# Mutating a nanobody against a response regulator receiver domain

The target is a putative response regulator receiver domain protein from Actinoplanes missouriensis: MLVVEDDVTMAETIRDGLALQCFTVDLRHDGAAGLSAASGDAYDVIVLDIMLPRIDGREVCRQLRERNVRTPILMLSATSPEDVTGDVLALGADDFLGKPFSFPVLVARLRALSQE

The binder starts as this nanobody: QVQLQESGGGLVQAGGSLRLSCAASGTTVSEVATGWYRQAPGKEREFVATITSEGTIKYADSVKGRFTISRDNAKNTVYLQMNSLKPEDTAVYYCAVLELSEPLLLYWGQGTQVTVSS

Predicted complex (target, then binder):
């Protein structure tokens, strides 16, 4: 899977925690790097933070769907769900999870998405 | 509070073996995922091995076939048996535990040095 998160400490915590649950995780720390990596066929699921430098996560999601990349996308946001839910689903995201999140919920959501 | 104590590191010749131990307190190793990471100087910390609460085991490709992770629930301890050691295995080895209750509950030990001489 791919995790796109600009907070390096949080990104590494997510990667290391998911690795203990037997996921293989690649990290990118800005939207341009995330868009480039996700445009390949390499990943079964993408975790995408909304608040990213350069190209924000909503724009990354929009461009991936415009390019017909069908990889499941879980959006992360520090904002409340009602502020972002309609926008991210309209852009073609598959799920949404607010920060702070429960690690068991994150794992459950990722397992569900990667099976489809 | 979760605490992890690694032991068993040291200096060993290439081709040799070491067994690392991770003794846990404040959590039960059969109820959590426990794993090993390593960090060589100037490199990022890399995943080595994990054993999940369900007993599912995964290794990094670089150690597969040489390293074995195991768990002793009675001692609340996770082990890494390292065989056929190479100089490139030289690193500080860290034990980590994922508590499944709150965000960012990834706990780390202080690390144990493994040095493999040629």
């Amino acid at each position: 899977m791919l995790v796109v998160e600009d907070d390096v400490t949080m990104a590494e915590t997510i990667r290391d925690g998911l690795a203990l649950q037997c996921f293989t995780v690649d990290l990118r720390h800005d939207g341009a790097a995330g868009l480039s990596a996700a445009s390949g066929d390499a990943y079964d699921v993408i975790v995408l933070d909304i608040m990213l430098p350069r190209i924000d996560g909503r724009e990354v999601c929009r461009q991936l769907r415009e390019r017909n990349v069908r990889t499941p996308i879980l959006m992360l946001s520090a904002t409340s769900p009602e502020d972002v839910t309609g926008d991210v689903l309209a852009l073609g995201a598959d799920d949404f999870l607010g920060k702070p999140f429960s690690f068991p919920v994150l794992v459950a959501r990722l397992r569900a998405l990667s099976q489809e | 509070q979760v605490q992890l104590q690694e032991s068993g590191g040291g200096l060993v010749q290439a081709g040799g073996s070491l067994r690392l131990s991770c003794a846990a307190s404040g959590t039960t190793v059969s109820e959590v995922a426990t794993g090993w990471y390593r960090q060589a100087p100037g490199k990022e910390r890399e995943f080595v091995a994990t054993i999940t609460s369900e007993g599912t085991i995964k290794y990094a490709d670089s150690v597969k076939g040489r390293f074995t992770i195991s768990r002793d629930n009675a001692k609340n301890t996770v082990y890494l048996q390292m065989n056929s050691l190479k100089p490139e295995d030289t690193a500080v080895y860290y034990c980590a535990v994922l508590e499944l209750s709150e965000p960012l509950l990834l706990y780390w030990g202080q690390g144990t040095q493994v040095t493999v001489s040629s």

The site spans the target's helical stretch from Thr13 to Gln21, the adjoining Cys22 to Thr24, and a patch around Phe103 and Pro104. Initially, the binder's Ala33, Tyr37, Thr50 and Leu98 gather around target Leu20, while its CDR2 loop meets Cys22 and its CDR3 loop reaches Phe103.

All structures and outcomes here are computed estimates, not measurements. Numbering is sequential along each chain, not by antibody convention, and mutated residues always belong to the binder.

## Trial 1: tryptophan in place of Thr50, leucine in place of Thr52 and Thr56, tryptophan in place of Pro103

The short version for these mutations: likely worse binding. Thr50 in CDR2 lies against target Leu20 and hydrogen-bonds to its backbone, while the other positions only graze the target. Tryptophan may be too bulky there, but the variant has no reliable pose to check.

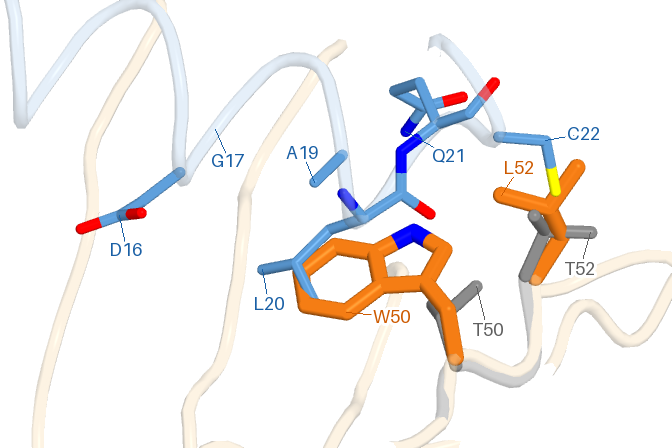
Tryptophan in place of Thr50 and leucine in place of Thr52, overlaid on the earlier pose near target Leu20 and Cys22, with old side chains gray, new ones orange and target residues blue. Throughout, dashed lines are the polar contacts of just the one model drawn; a bond that most other predictions lack is treated as absent in the text.

## Trial 2: phenylalanine in place of Ala96, tyrosine in place of Leu100

Bearing these CDR3 substitutions, the binder is predicted to bind less strongly. Ala96 brushes target Leu20, and Leu100 rests on target Pro104. The larger rings may not fit, though their placement is uncertain.

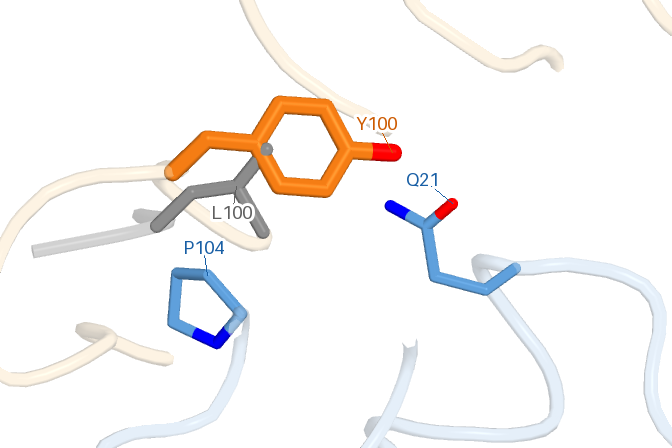
Tyrosine in place of Leu100, overlaid on the earlier pose near target Gln21 and Pro104.

## Trial 3: arginine in place of Lys58, leucine in place of Ala96

Swapping these in is expected to leave a weaker binder. Lys58 hydrogen-bonds to target Thr24 and the Cys22 backbone. Arginine keeps the charge but changes the geometry, and leucine enlarges position 96. Without a dependable pose, the cause stays open.

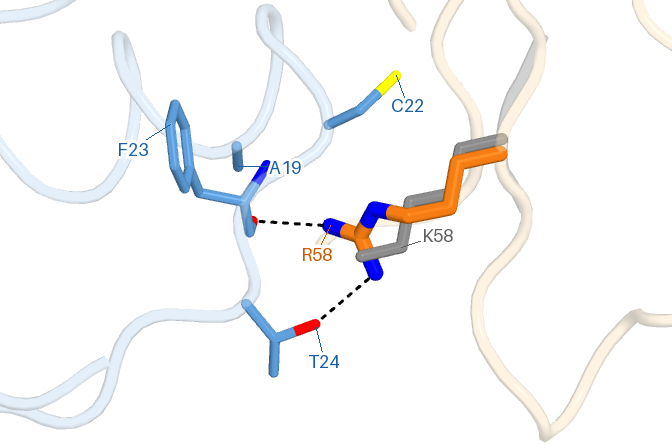
Arginine in place of Lys58, near target Cys22 and Thr24.

## Trial 4: glycine in place of Ala96, phenylalanine in place of Leu98 and Leu100, methionine in place of Leu104

With these mutations, the modelled complex seems more loosely bound. The original leucines cover target Thr13, Gly17, Leu20, Gln21, Phe103 and Pro104. Reshaping them while adding a flexible glycine may unsettle CDR3, but no convincing pose emerges.

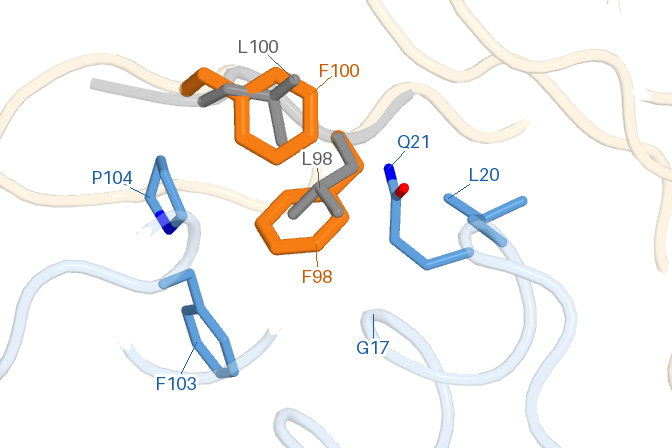
Phenylalanine in place of Leu98 and Leu100, near target Leu20, Phe103 and Pro104.

## Trial 5: aspartate in place of Pro103, isoleucine in place of Leu106

Status of this pair: predicted affinity greatly improved over the best design so far. Ile106 sits against target Asp16 as leucine did, and Asp103 makes only glancing contact.

The larger changes lie elsewhere. Binder Glu102 gains a backbone-to-backbone hydrogen bond with target Phe103, Leu104 reaches target Ile14, and Thr56 meets target Cys22. Binder Glu44 is no longer close to the like-charged target Glu12. Lys58 loses its bond to the Cys22 backbone, and Leu100 leaves target Pro104. Removing proline's backbone constraint may let CDR3 settle differently, though neither mutation is tested alone. Both carry forward.

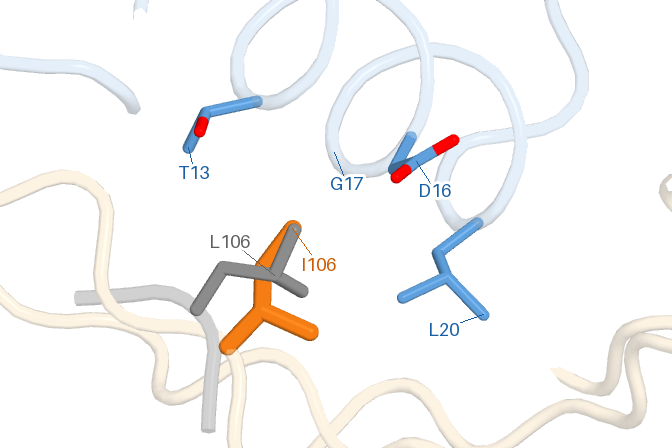
Isoleucine in place of Leu106, near target Asp16 and Gly17.

## Trial 6: methionine in place of Thr56, threonine in place of Leu98

The predicted effect of these mutations on binding is positive. Met56 keeps the contact with target Cys22, a suitable partner for its nonpolar side chain. The smaller Thr98 retains target Leu20 and Phe103 but gives up Gly17 and Gln21. Binder Leu100 now lies against target Gln21, Phe103 and Pro104, perhaps using the freed space. Both mutations are kept.

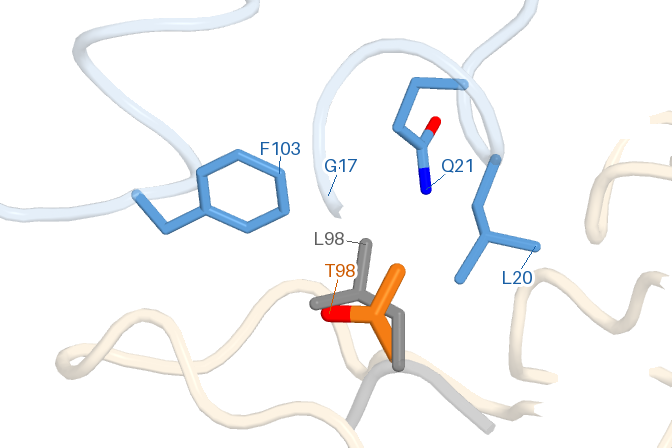
Threonine in place of Leu98, near target Leu20 and Phe103.

## Trial 7: serine in place of Val32, asparagine in place of Thr52, leucine in place of Lys58, valine in place of Ser101

The short version for this set: likely better binding. Position 52 shifts from target Gln21 to Cys22. Leu58 stays on Cys22 but cannot make lysine's hydrogen bond to target Thr24, suggesting that nonpolar packing suffices here. Positions 32 and 101 have little or no contact before or after. Binder Glu102 gains packing against target Ser102, while Leu100 releases target Gln21. The whole set carries forward.

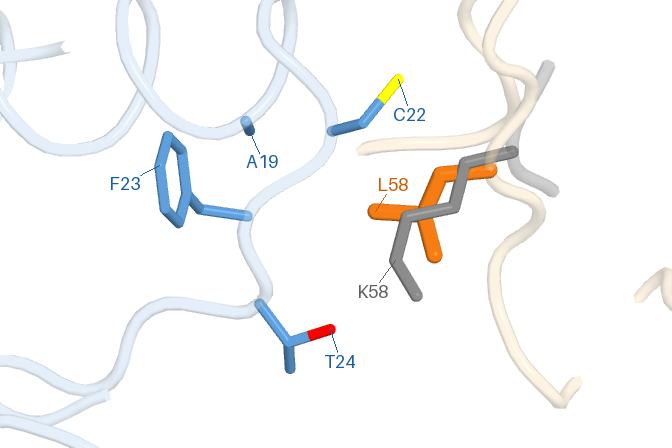
Leucine in place of Lys58, near target Cys22 and Thr24.

## Trial 8: alanine in place of Met56, methionine in place of Leu58 and Glu99, tryptophan in place of Leu100

Bearing these substitutions, the binder is predicted to bind much less strongly. Ala56 scarcely reaches target Cys22, and binder Asn52 loses it, although Met58 adds target Ala19 and Phe23. Trp100 trades target Phe103 for Gln21, Met99 has no steady contact, and Ala96 leaves target Leu20. Thinner coverage of these hydrophobic residues plausibly explains the loss.

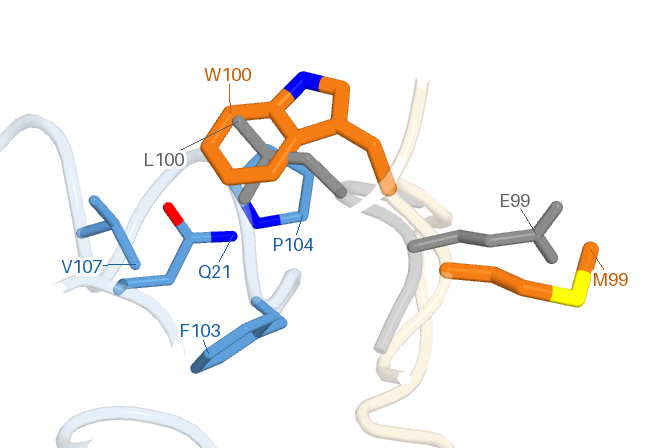
Tryptophan in place of Leu100 and methionine in place of Glu99, near target Gln21, Phe103 and Pro104.

## Trial 9: isoleucine in place of Ala96, tyrosine in place of Leu104

Swapping these in is expected to leave a far weaker binder. Ala96 sits against target Leu20, and Leu104 against target Thr13, Ile14 and Phe103. Either larger replacement could crowd its site, but the pose is too uncertain to tell.

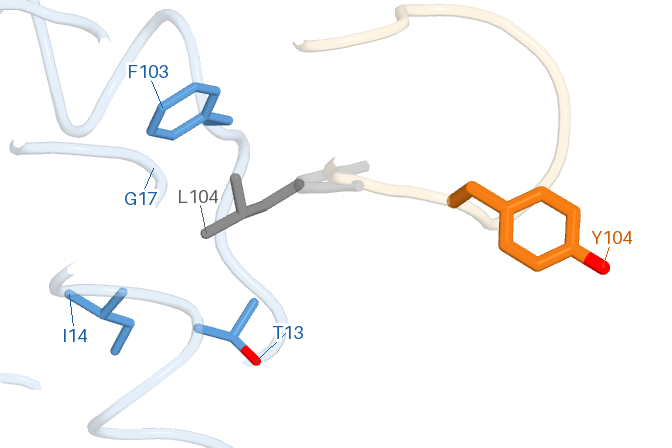
Tyrosine in place of Leu104, overlaid on the earlier pose near target Thr13, Ile14 and Phe103.

## Trial 10: valine in place of Thr34, alanine in place of Thr50, aspartate in place of Glu99, phenylalanine in place of Leu100

With these mutations, the modelled complex seems more loosely bound. Lacking a hydroxyl, Ala50 loses the hydrogen bond to target Leu20's backbone, and it no longer reaches Cys22, which may be the main cost. Phe100 keeps leucine's partners and adds target Gln21, while positions 34 and 99 remain peripheral. Packing also lapses between binder Glu102 and target Ser102, and between binder Ile106 and target Gly17.

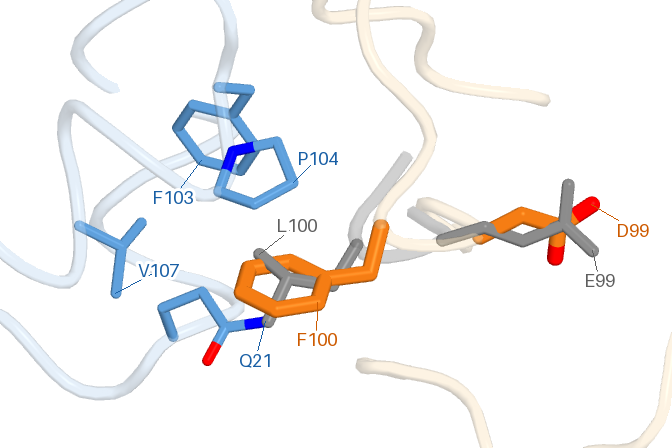
Phenylalanine in place of Leu100 and aspartate in place of Glu99, near target Phe103, Pro104 and Val107.

## Trial 11: valine in place of Glu102, methionine in place of Leu104

Status of this pair: predicted affinity sharply diminished versus the best design so far. Glu102 hydrogen-bonds to target Ser102 and to the Phe103 backbone, whereas Val102 loses both bonds and merely brushes target Phe101. Met104 keeps leucine's partners, so suspicion falls on valine, whose branched side chain may disfavor the backbone pairing.

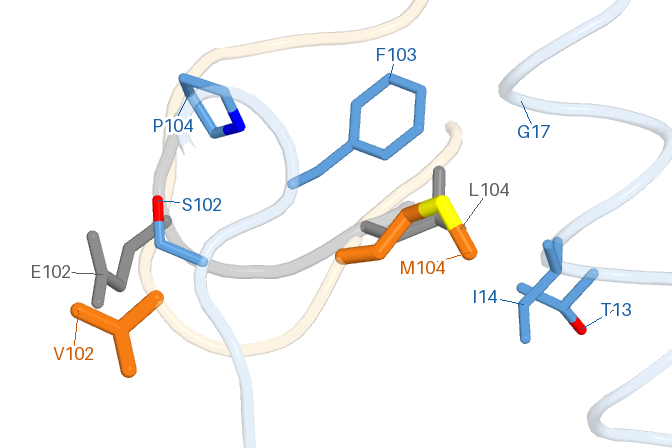
Methionine in place of Leu104 and valine in place of Glu102, near target Ile14, Ser102 and Phe103.

## Trial 12: methionine in place of Leu58, serine in place of Glu102

The predicted effect of this pair is roughly neutral, and it is not kept. Met58 again adds target Ala19 and Phe23, and Leu100 gains target Gln21, while Asn52 and Ala96 lose their packing. The new serine gives up target Ser102 but preserves the backbone bond to target Phe103. Set beside trial 11, this suggests that the backbone bond matters more than glutamate's side chain.

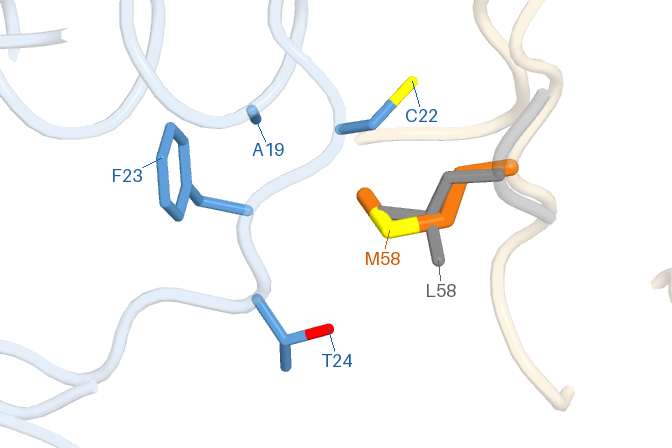
Methionine in place of Leu58, near target Ala19, Cys22 and Phe23.

## Trial 13: tryptophan in place of Glu99, alanine in place of Leu100, phenylalanine in place of Leu104, arginine in place of Ile106

The short version for this set: likely much worse binding. Alanine removes most of the side chain covering target Phe103, Pro104 and Val107, while the others add bulk to CDR3. Arginine could in principle pair with target Asp16, but no trustworthy pose supports that.

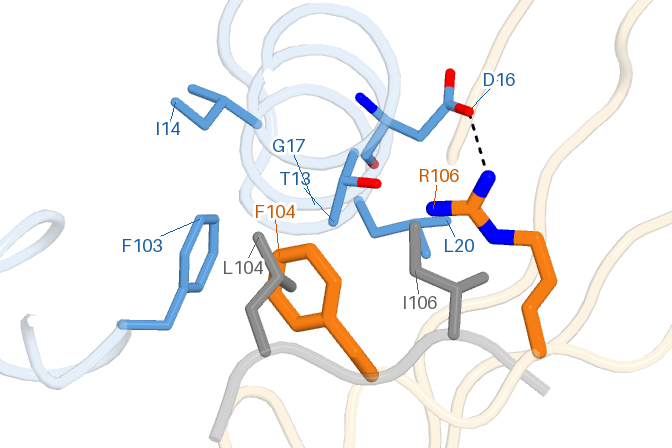
Phenylalanine in place of Leu104 and arginine in place of Ile106, near target Ile14, Asp16 and Phe103.

## Trial 14: valine in place of Thr98 and Ile106

Bearing these substitutions, the binder is predicted to bind with about unchanged strength. Val98, similar in shape to threonine, keeps target Leu20 and adds Phe103. The shorter Val106 keeps target Asp16 but loses Gly17, and binder Leu104 gains target Phe101. These small shifts may cancel, and the best design so far stands.

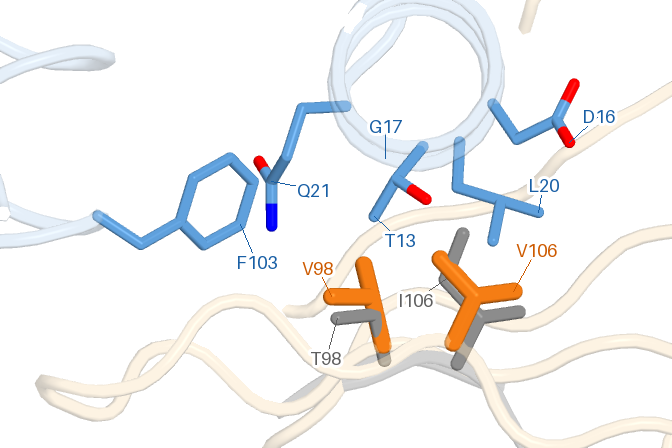
Valine in place of Thr98 and Ile106, near target Asp16, Leu20 and Phe103.

## Trial 15: methionine in place of Asn52, tryptophan in place of Met56, methionine in place of Ile57, tyrosine in place of Leu100

Swapping these in is expected to leave a much weaker binder. Asn52 and Met56 flank target Cys22, Ile57 grazes it, and Leu100 covers the target's Phe103 patch. Extra bulk could disturb either region, but the variant cannot be placed reliably.

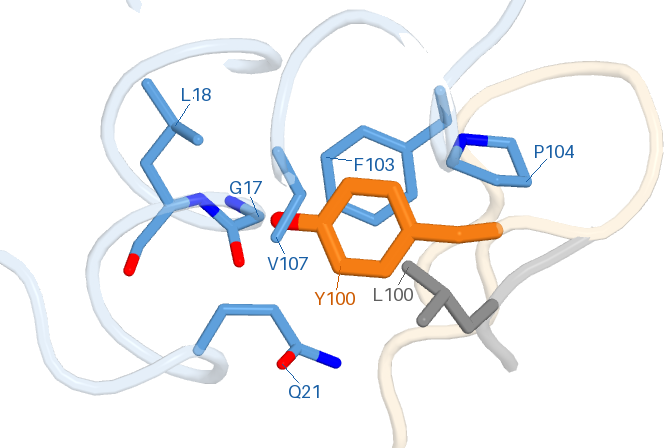
Tyrosine in place of Leu100, overlaid on the earlier pose near target Phe103, Pro104 and Val107.

## Trial 16: isoleucine in place of Leu104, valine in place of Ile106

With these mutations, the modelled complex seems more loosely bound. Ile104 keeps leucine's partners and adds target Phe101, Val106 trades target Gly17 for Leu20, and Leu100 gains target Gln21. These contacts do not explain the decline. Val106 also appears in the neutral trial 14, which tentatively implicates isoleucine's branching at 104.

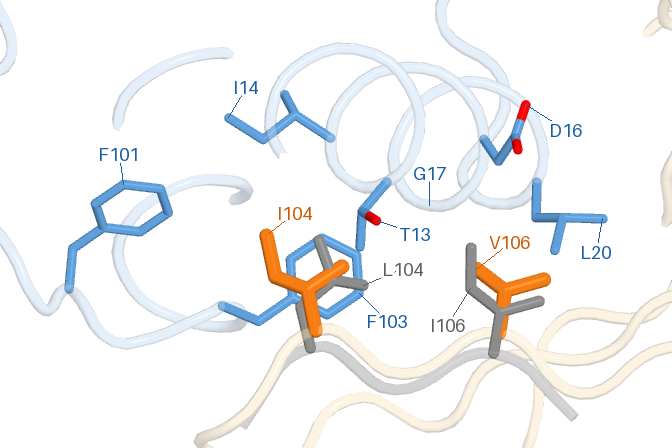
Isoleucine in place of Leu104 and valine in place of Ile106, near target Ile14, Asp16 and Phe101.

## The best design overall

The design from trial 7, which also carries the mutations of trials 5 and 6, has a confidently modelled interface and is predicted to bind far better than the start: QVQLQESGGGLVQAGGSLRLSCAASGTTVSESATGWYRQAPGKEREFVATINSEGMILYADSVKGRFTISRDNAKNTVYLQMNSLKPEDTAVYYCAVTELVEDLLIYWGQGTQVTVSS

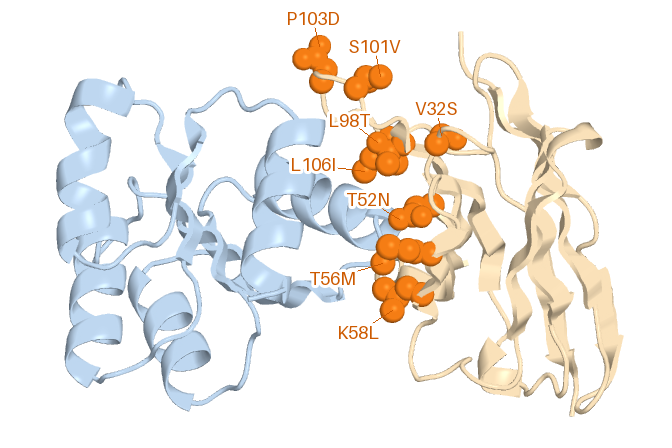
The final complex, with the target pale blue, the binder pale orange and side chains that differ from the start as orange spheres.

## What this target wants from a binder

The predictions favor close packing around target Leu20 by the binder's small Ala33, Ala96 and Thr98, with valine apparently tolerated at 98. Binder Thr50 and Tyr37 add hydrogen bonds to the backbones of target Leu20 and Asp16, and binder Phe47 covers target Ala19. Around target Cys22, the favored binder residues are Asn52 and the nonpolar Met56 and Leu58.

In CDR3, the predictions favor leucine at 100 against target Phe103, Pro104 and Val107, and leucine at 104 against target Thr13, Ile14 and Phe103. They also favor aspartate at 103 together with isoleucine at 106, and a residue at 102, such as glutamate or serine, that preserves the backbone bond to target Phe103.

They argue against aromatic rings at binder positions 100 and 104, valine at 102, and replacing Thr50 or Ala96. Because every trial combines mutations, these preferences remain inferences.